The starting design is a 120-residue nanobody that sits against a DUF4878 domain-containing protein from Herpetosiphon, mainly through CDR2 and CDR3.

Target sequence: MRFKQLLIGCLLLTLTACGGDDTAPVNQVKAFVAATEERNVDRMIALMVPDMRRDAGWQLRQVMPRIQSIDYQDDQYTLEKIDDGRAYVQVNGILVAQMTDGQTVEYPANQLVELIEQDDGTWLVANSGFEIPNQP

Starting nanobody: QVQLVETGGGLVQAGGSLRLSCAASGNISSIKSMGWFRQAPGKQRELVAAIISAGLTSYADSVKGRFTISRDNTKGSVYLQMNSLKPEDTAVYYCAASPGGLLSRNADYWGRGTQVTVSS

Structure prediction before any mutation:
């Protein structure tokens, strides 16, 4: 249940004015990370702004076959800012990837994801802060 | 901030070769992806080739086997070797860079472009 976590956060901040439902951009970034861990290109690009999808799609379809698995460990999400229909969500954690050539990449994730609010109120990724794993 | 400067464009006969260079300066350690777009007259800008910091490359179908992207990690420079050039490769070529791991027309940093003209 998400109400207990929101209640704890809102209880600590209700004396200082808790913002509205600021979890929407964070939830979209979590969905994007989950799609990345599934290596599901169609879901990843569906969470992006439309004009990014073609470029991101053919890159992802060429690089994903070289990656066996992707896992974000101890990932933490912080809404840094919402301003004029743009949101910035910081992702921190540890990215662990198994490459098809047998290498393991363990990399400190430190990614700032930019999202744009759409006319229907949904948030889509406009700058993918997600990294393709570095090779040693 | 990051600044990108392209060089190496020009006029070349069909079947010839050119090598484009993109020099990056500023806070280049923040860049996760770099690559080349091109825009022919009357057409939309299209991604031609991209490279991420791990050396993983991707190419548009129209240039596979003819173009090679490479990166000098110590200089933050990116290069596009263009072989077997065709008249349809005629375009302004732009270097682009992003702190994101994927390159798109929404990239944060762009060069001014360099003209490539391939005559038949």
């Amino acid at each position: 249940m998400r109400f207990k976590q929101l209640l704890i956060g809102c209880l600590l901040l209700t004396l200082t004015a808790c913002g509205g439902d600021d979890t929407a951009p964070v939830n979209q970034v979590k969905a994007f990370v989950a799609a990345t861990e599934e290596r599901n290109v169609d879901r990843m690009i569906a969470l992006m702004v439309p004009d990014m999808r073609r470029d991101a799609g053919w890159q992802l379809r060429q690089v994903m076959p070289r990656i066996q698995s992707i896992d974000y460990q101890d990932d933490q999400y912080t809404l840094e800012k919402i301003d004029d229909g743009r949101a910035y969500v910081q992702v921190n954690g540890i990215l662990v990837a198994q490459m098809t050539d047998g290498q393991t990449v363990e990399y400190p994730a430190n990614q700032l994801v930019e999202l744009i609010e759409q006319d229907d109120g949904t948030w889509l990724v406009a700058n993918s802060g997600f990294e393709i794993p570095n090779q040693p | 901030q990051v600044q990108l400067v392209e060089t190496g464009g020009g006029l070349v006969q069909a079947g010839g070769s050119l090598r484009l260079s993109c020099a990056a300066s500023g806070n280049i350690s923040s860049i996760k992806s770099m690559g080349w777009f091109r825009q022919a007259p009357g057409k939309q800008r299209e991604l031609v080739a991209a490279i991420i910091s791990a050396g993983l490359t991707s190419y548009a179908d129209s240039v596979k086997g003819r173009f090679t992207i490479s990166r000098d990690n110590t200089k933050g420079s990116v290069y596009l070797q263009m072989n077997s050039l065709k008249p349809e490769d005629t375009a302004v070529y732009y270097c682009a860079a992003s702190p994101g791991g994927l390159l798109s027309r929404n990239a944060d940093y762009w060069g001014r472009g360099t003209q490539v003209t391939v005559s038949s």

All structures and binding effects here are computed, and none has been measured. Numbering runs sequentially along each chain and follows no antibody scheme.

The nanobody's L47, A50, S58 and L102 lie along a target helix carrying W58, Q59 and L60. Within CDR3, G101 pairs backbone to backbone with target S128 and F130, and N106 hydrogen-bonds to target D51. From CDR1, K32 forms a salt bridge with target E131.

## Mutant 1: position 102

The CDR3 edit L102->Y reduces predicted binding. Leucine rests against target Q59 and L60, while tyrosine keeps L60, leaves Q59 and reaches F32, M48 and S128. Touching more of the target brings no benefit, perhaps because the rigid ring is too bulky here.

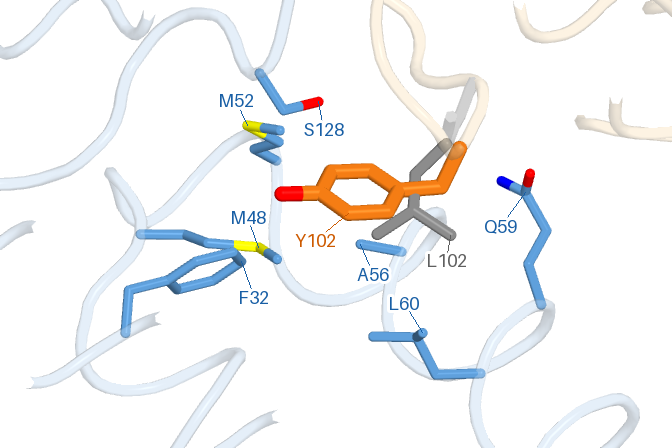
L102->Y, with the old side chain gray, the new one orange and target residues, including F32, M48, Q59 and L60, blue. In every panel, a dashed line is a polar contact in that particular model; the description keeps to bonds found in a majority of the models.

## Mutant 2: positions 52, 59 and 106

With I52->L and Y59->Q in CDR2 and N106->G in CDR3, the modelled interaction gets much weaker. Residue 52 still meets target I132, but residue 59 loses its backbone hydrogen bond to target Q62, and glycine drops the bond to target D51. The binder's A50 and R105 also lose contacts with the helix. The missing hydrogen bonds are a plausible cause, though no single edit can be blamed.

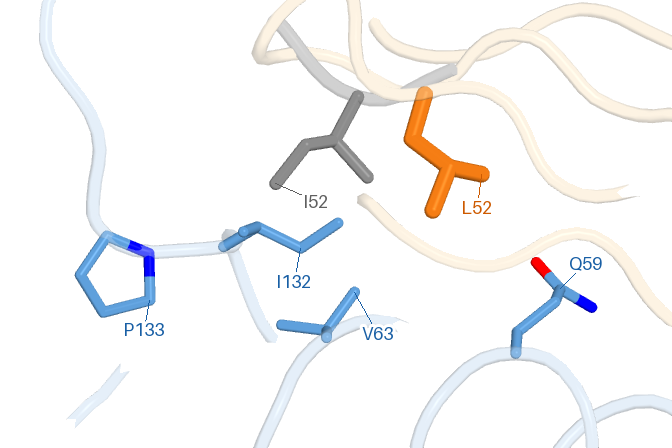
I52->L beside target Q59, V63, I132 and P133.

## Mutant 3: positions 56, 98 and 103

Combining L56->R in CDR2 with S98->A and L103->V in CDR3 comes out behind in the prediction. Arginine keeps target V63 and bonds to the backbone of target P133, but leaves target R66, whose like charge may repel it. Residue 98 loses a faint contact with target N127, while valine preserves the backbone bond to target Q59.

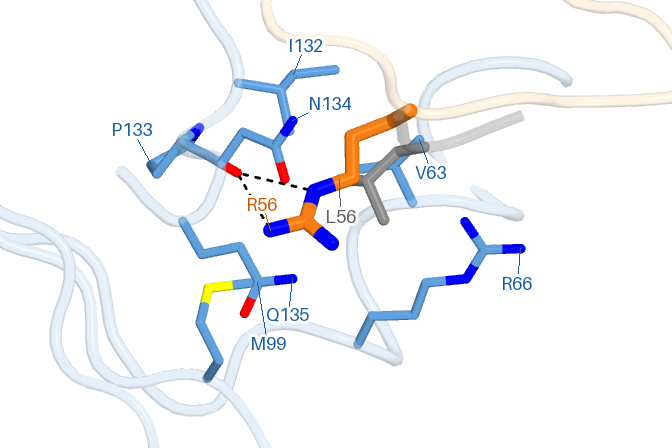
L56->R among target V63, R66, I132, P133 and N134.

## Mutant 4: position 106

N106->Y, alone in CDR3, weakens the modelled interaction. The hydrogen bond to target D51 gives way to packing against target V49, and neighbouring R105 loses its backbone bond to target D55. A compact polar side chain seems to suit this acidic patch better than a ring.

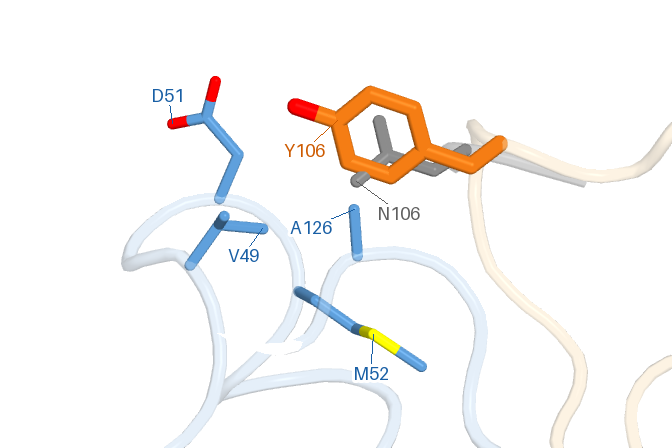
N106->Y near target V49, D51, M52 and A126.

## Mutant 5: positions 53, 54 and 103

S53->L and A54->Y in CDR2, together with L103->H in CDR3, sharply reduce predicted binding. Previously, residues 53 and 54 lay by target N134, and the backbone of 103 bonded to target Q59. The mutant cannot be placed reliably, so contacts cannot explain the loss.

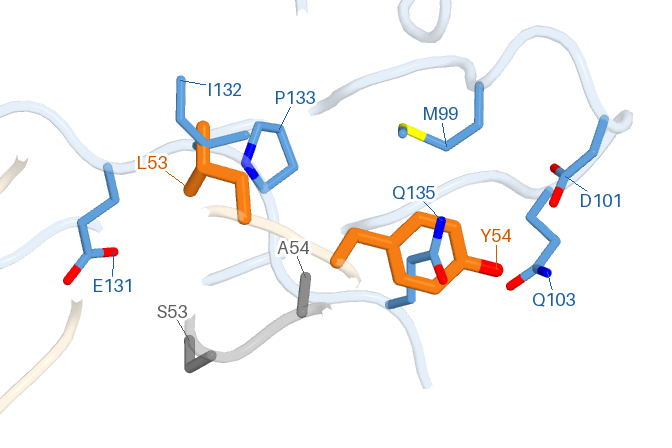
A54->Y and S53->L, overlaid on the earlier pose, near target M99, E131, I132 and P133.

## Mutant 6: positions 32, 57 and 102

This mutant carries K32->Y, T57->V and L102->F, one in each CDR, and comes out far behind in the prediction. The nanobody shifts, and the salt bridge to target E131 is replaced by a tyrosine grazing target P108. Residue 57 stays marginal, and phenylalanine only brushes target F32 and Q59. Both the lost charge and the bulk at 102 could contribute.

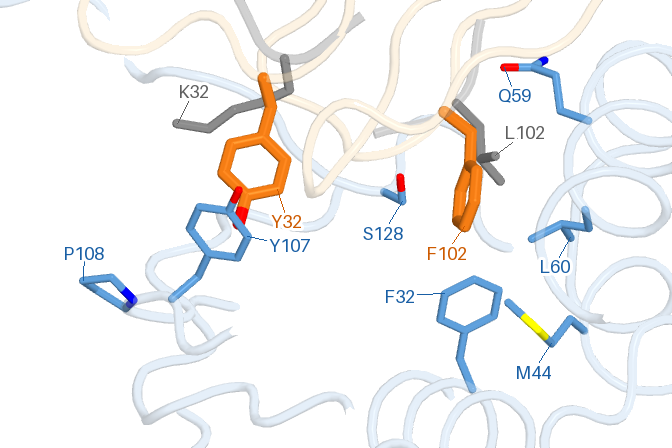
L102->F and K32->Y with target F32, Q59, L60 and P108.

## Mutant 7: position 52

After I52->T in CDR2, predicted binding is essentially unchanged. Threonine lies against target I132 as isoleucine did, suggesting that a smaller, more polar branched residue can serve here. The starting design remains the current lead.

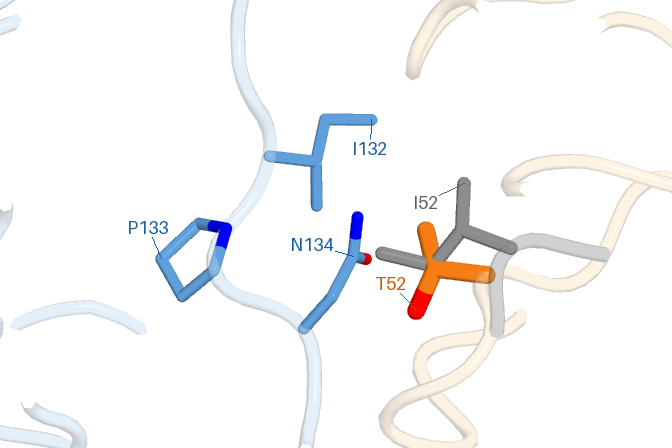
I52->T next to target I132, P133 and N134.

## Mutant 8: position 53

The CDR2 edit S53->G improves predicted binding, and this mutant becomes the current lead. Serine only skimmed target N134, and glycine only skims target E131, but elsewhere the binder's L102 gains contact with target S128. Since the local contacts explain little, glycine's backbone freedom may be letting the loops settle better.

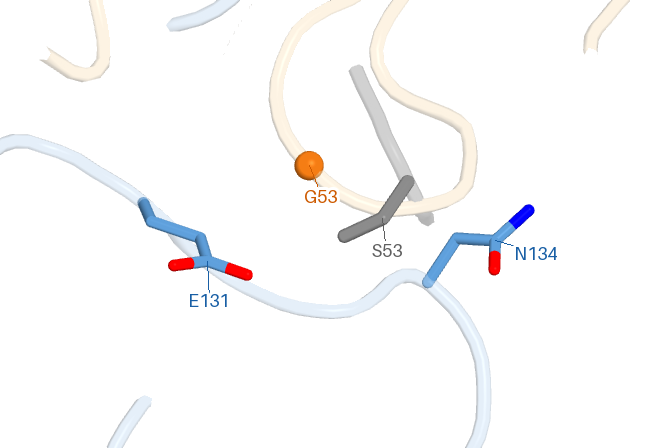
S53->G near target E131 and N134.

## Mutant 9: positions 52, 56 and 102

Adding I52->V and L56->Y in CDR2 and L102->Q in CDR3 makes the modelled interaction weaker. Valine loses the packing that I52 has against target F130 in the current lead, while tyrosine spreads from target V63 and I132 to R66, M99, P133 and N134. Glutamine hydrogen-bonds to target S128 but gives up Q59 and F130. The binder's K32 also trades its salt bridge for a backbone bond to target G129. The new contacts apparently fail to repay these losses.

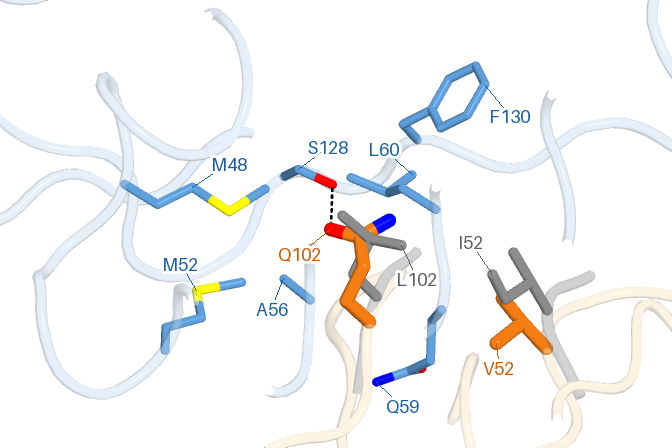
L102->Q and I52->V with target A56, Q59, L60, S128 and F130.

## Mutant 10: positions 55, 101 and 102

G55->D in CDR2, with G101->L and L102->A in CDR3, comes out ahead in the prediction, and all three edits are carried forward. The pose shifts, and the new aspartate makes a backbone hydrogen bond with target R66, which glycine only grazed. Residue 101 exchanges its backbone pairing with target S128 for hydrophobic contact with target L95, while alanine at 102 keeps a small footprint on target A56.

Elsewhere, the binder's K32 moves from target E131 to Y107 and the P108 backbone, and its I52 meets target V63. Moving bulk from 102 to 101 may permit this new seating, but the edits are not tested separately.

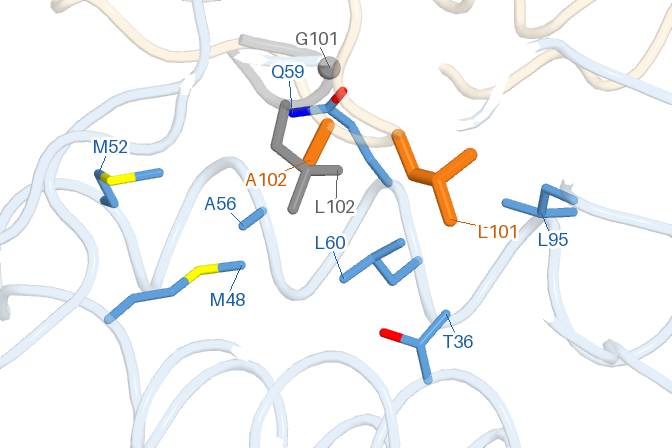
L102->A and G101->L among target T36, A56, L60 and L95.

## Mutant 11: position 54

A54->G in CDR2 leaves the modelled interaction about level. Neither residue makes a lasting contact with the target in this pose, so the methyl group probably matters little. The current lead keeps alanine.

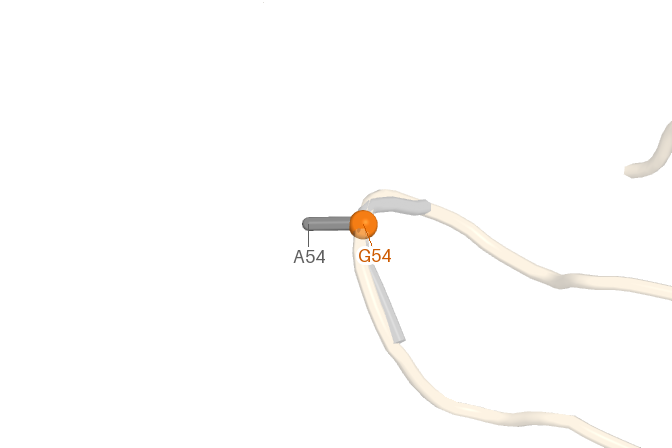
A54->G, with no target residue close enough to be drawn.

## Mutant 12: position 58

With S58->F in CDR2, predicted binding falls steeply. Serine fits against target W58, Q59 and Q62, and phenylalanine adds V63. However, the binder's L47 and A50 both lose target Q59, and its D55 loses the bond to target R66. The ring probably wedges this face away from the helix, at a cost that some added CDR3 packing cannot offset.

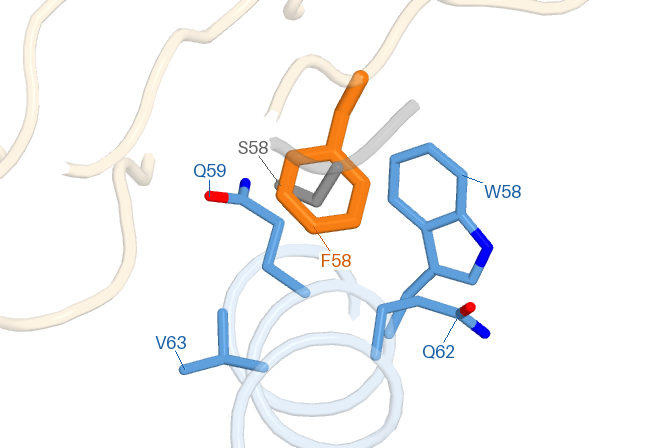
S58->F against target W58, Q59, Q62 and V63.

## Mutant 13: positions 58, 99 and 109

S58->A in CDR2, plus P99->S and Y109->M in CDR3, strengthens the modelled interaction, and all three join the current lead. Alanine keeps serine's partners on the helix, and methionine sits on target F130 as tyrosine did.

The clearest change is at 99. Proline packed against target Q111 and the S128 to F130 loop but could donate no hydrogen bond. Serine, with a hydroxyl and a free backbone NH, bonds to the backbone of target L112, S128 and G129. The binder's S98 also gains a bond to the target S128 backbone, although its L101 loosens from target L95. This network is a likely source of the gain, but the serine edit is not isolated.

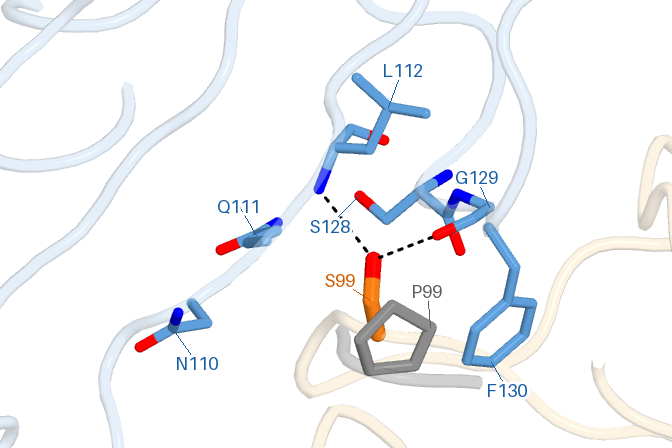
P99->S beside target Q111, L112, S128, G129 and F130.

## Mutant 14: positions 58, 100 and 101

A58->R in CDR2, with G100->L and L101->A in CDR3, lands far behind in the prediction. In the current lead, A58 is snug against the helix, G100 skims target Q111 and S128, and L101 lightly touches target L60, L95 and their neighbours. No dependable pose emerges for the mutant, so crowding at 58 or 100 is only a guess.

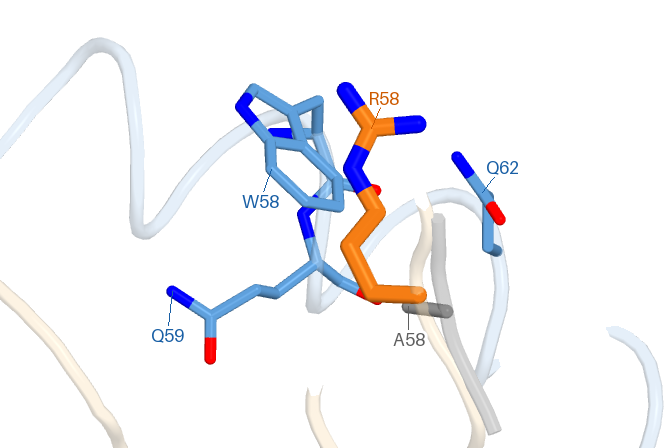
A58->R, overlaid on the earlier pose, with target W58, Q59 and Q62.

## Mutant 15: position 101

L101->W in CDR3 leaves predicted binding about the same, and the edit is not kept. Where leucine made only light contact, tryptophan packs against target T36, I67, I70, L95 and Y107 and hydrogen-bonds to target Y72. Meanwhile, the binder's K32 loses its bond to the target N110 backbone, and its A102 leaves target L60. The gains and losses may cancel.

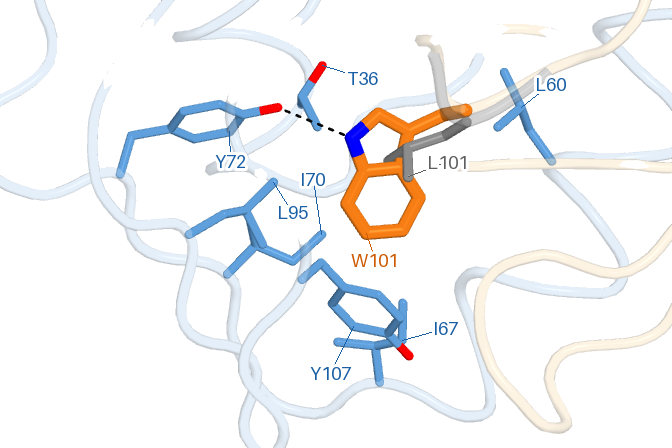
L101->W among target T36, I67, I70, Y72, L95 and Y107.

## What this target wants

The best design is mutant 13, carrying S53->G, G55->D, S58->A, P99->S, G101->L, L102->A and Y109->M. It comes out far ahead of the start in the prediction, with a confidently modelled interface.

Final nanobody: QVQLVETGGGLVQAGGSLRLSCAASGNISSIKSMGWFRQAPGKQRELVAAIIGADLTAYADSVKGRFTISRDNTKGSVYLQMNSLKPEDTAVYYCAASSGLALSRNADMWGRGTQVTVSS

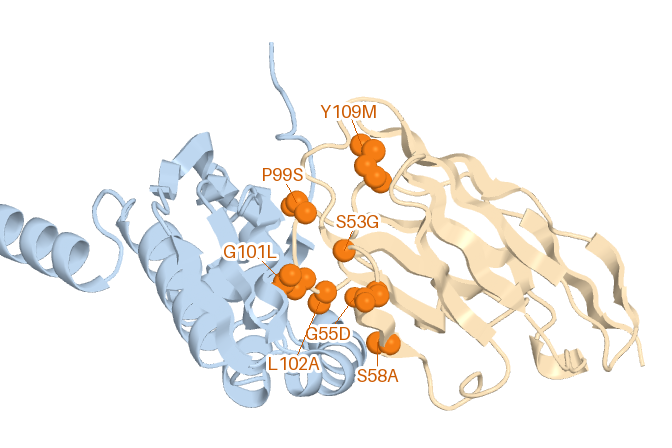
The whole final complex, with the target pale blue, the binder pale orange and side chains that differ from the start as orange spheres.

The predictions favor a low-profile binder surface against the helix around target Q59. That means small side chains at 58 and 102, supported by L47 and A50 and by backbone bonds from Y59 and L103. Further along, the binder's aliphatic I52 and L56 cover target V63, and its acidic D55 pairs with target R66.

At the target's S128 to F130 loop, they favor small hydrogen-bonding residues at binder positions 98 and 99, with nonpolar A97 and M109 against target F130. They also favor keeping the binder's N106 for target D51, its K32 for the backbone of target P108 and N110, and glycine at 53. Binder position 101 accepts leucine or tryptophan, and 54 accepts alanine or glycine.

The clearest things to avoid are aromatic rings at binder positions 58, 102 and 106. Each reaches new target residues, yet each reduces predicted binding when introduced alone.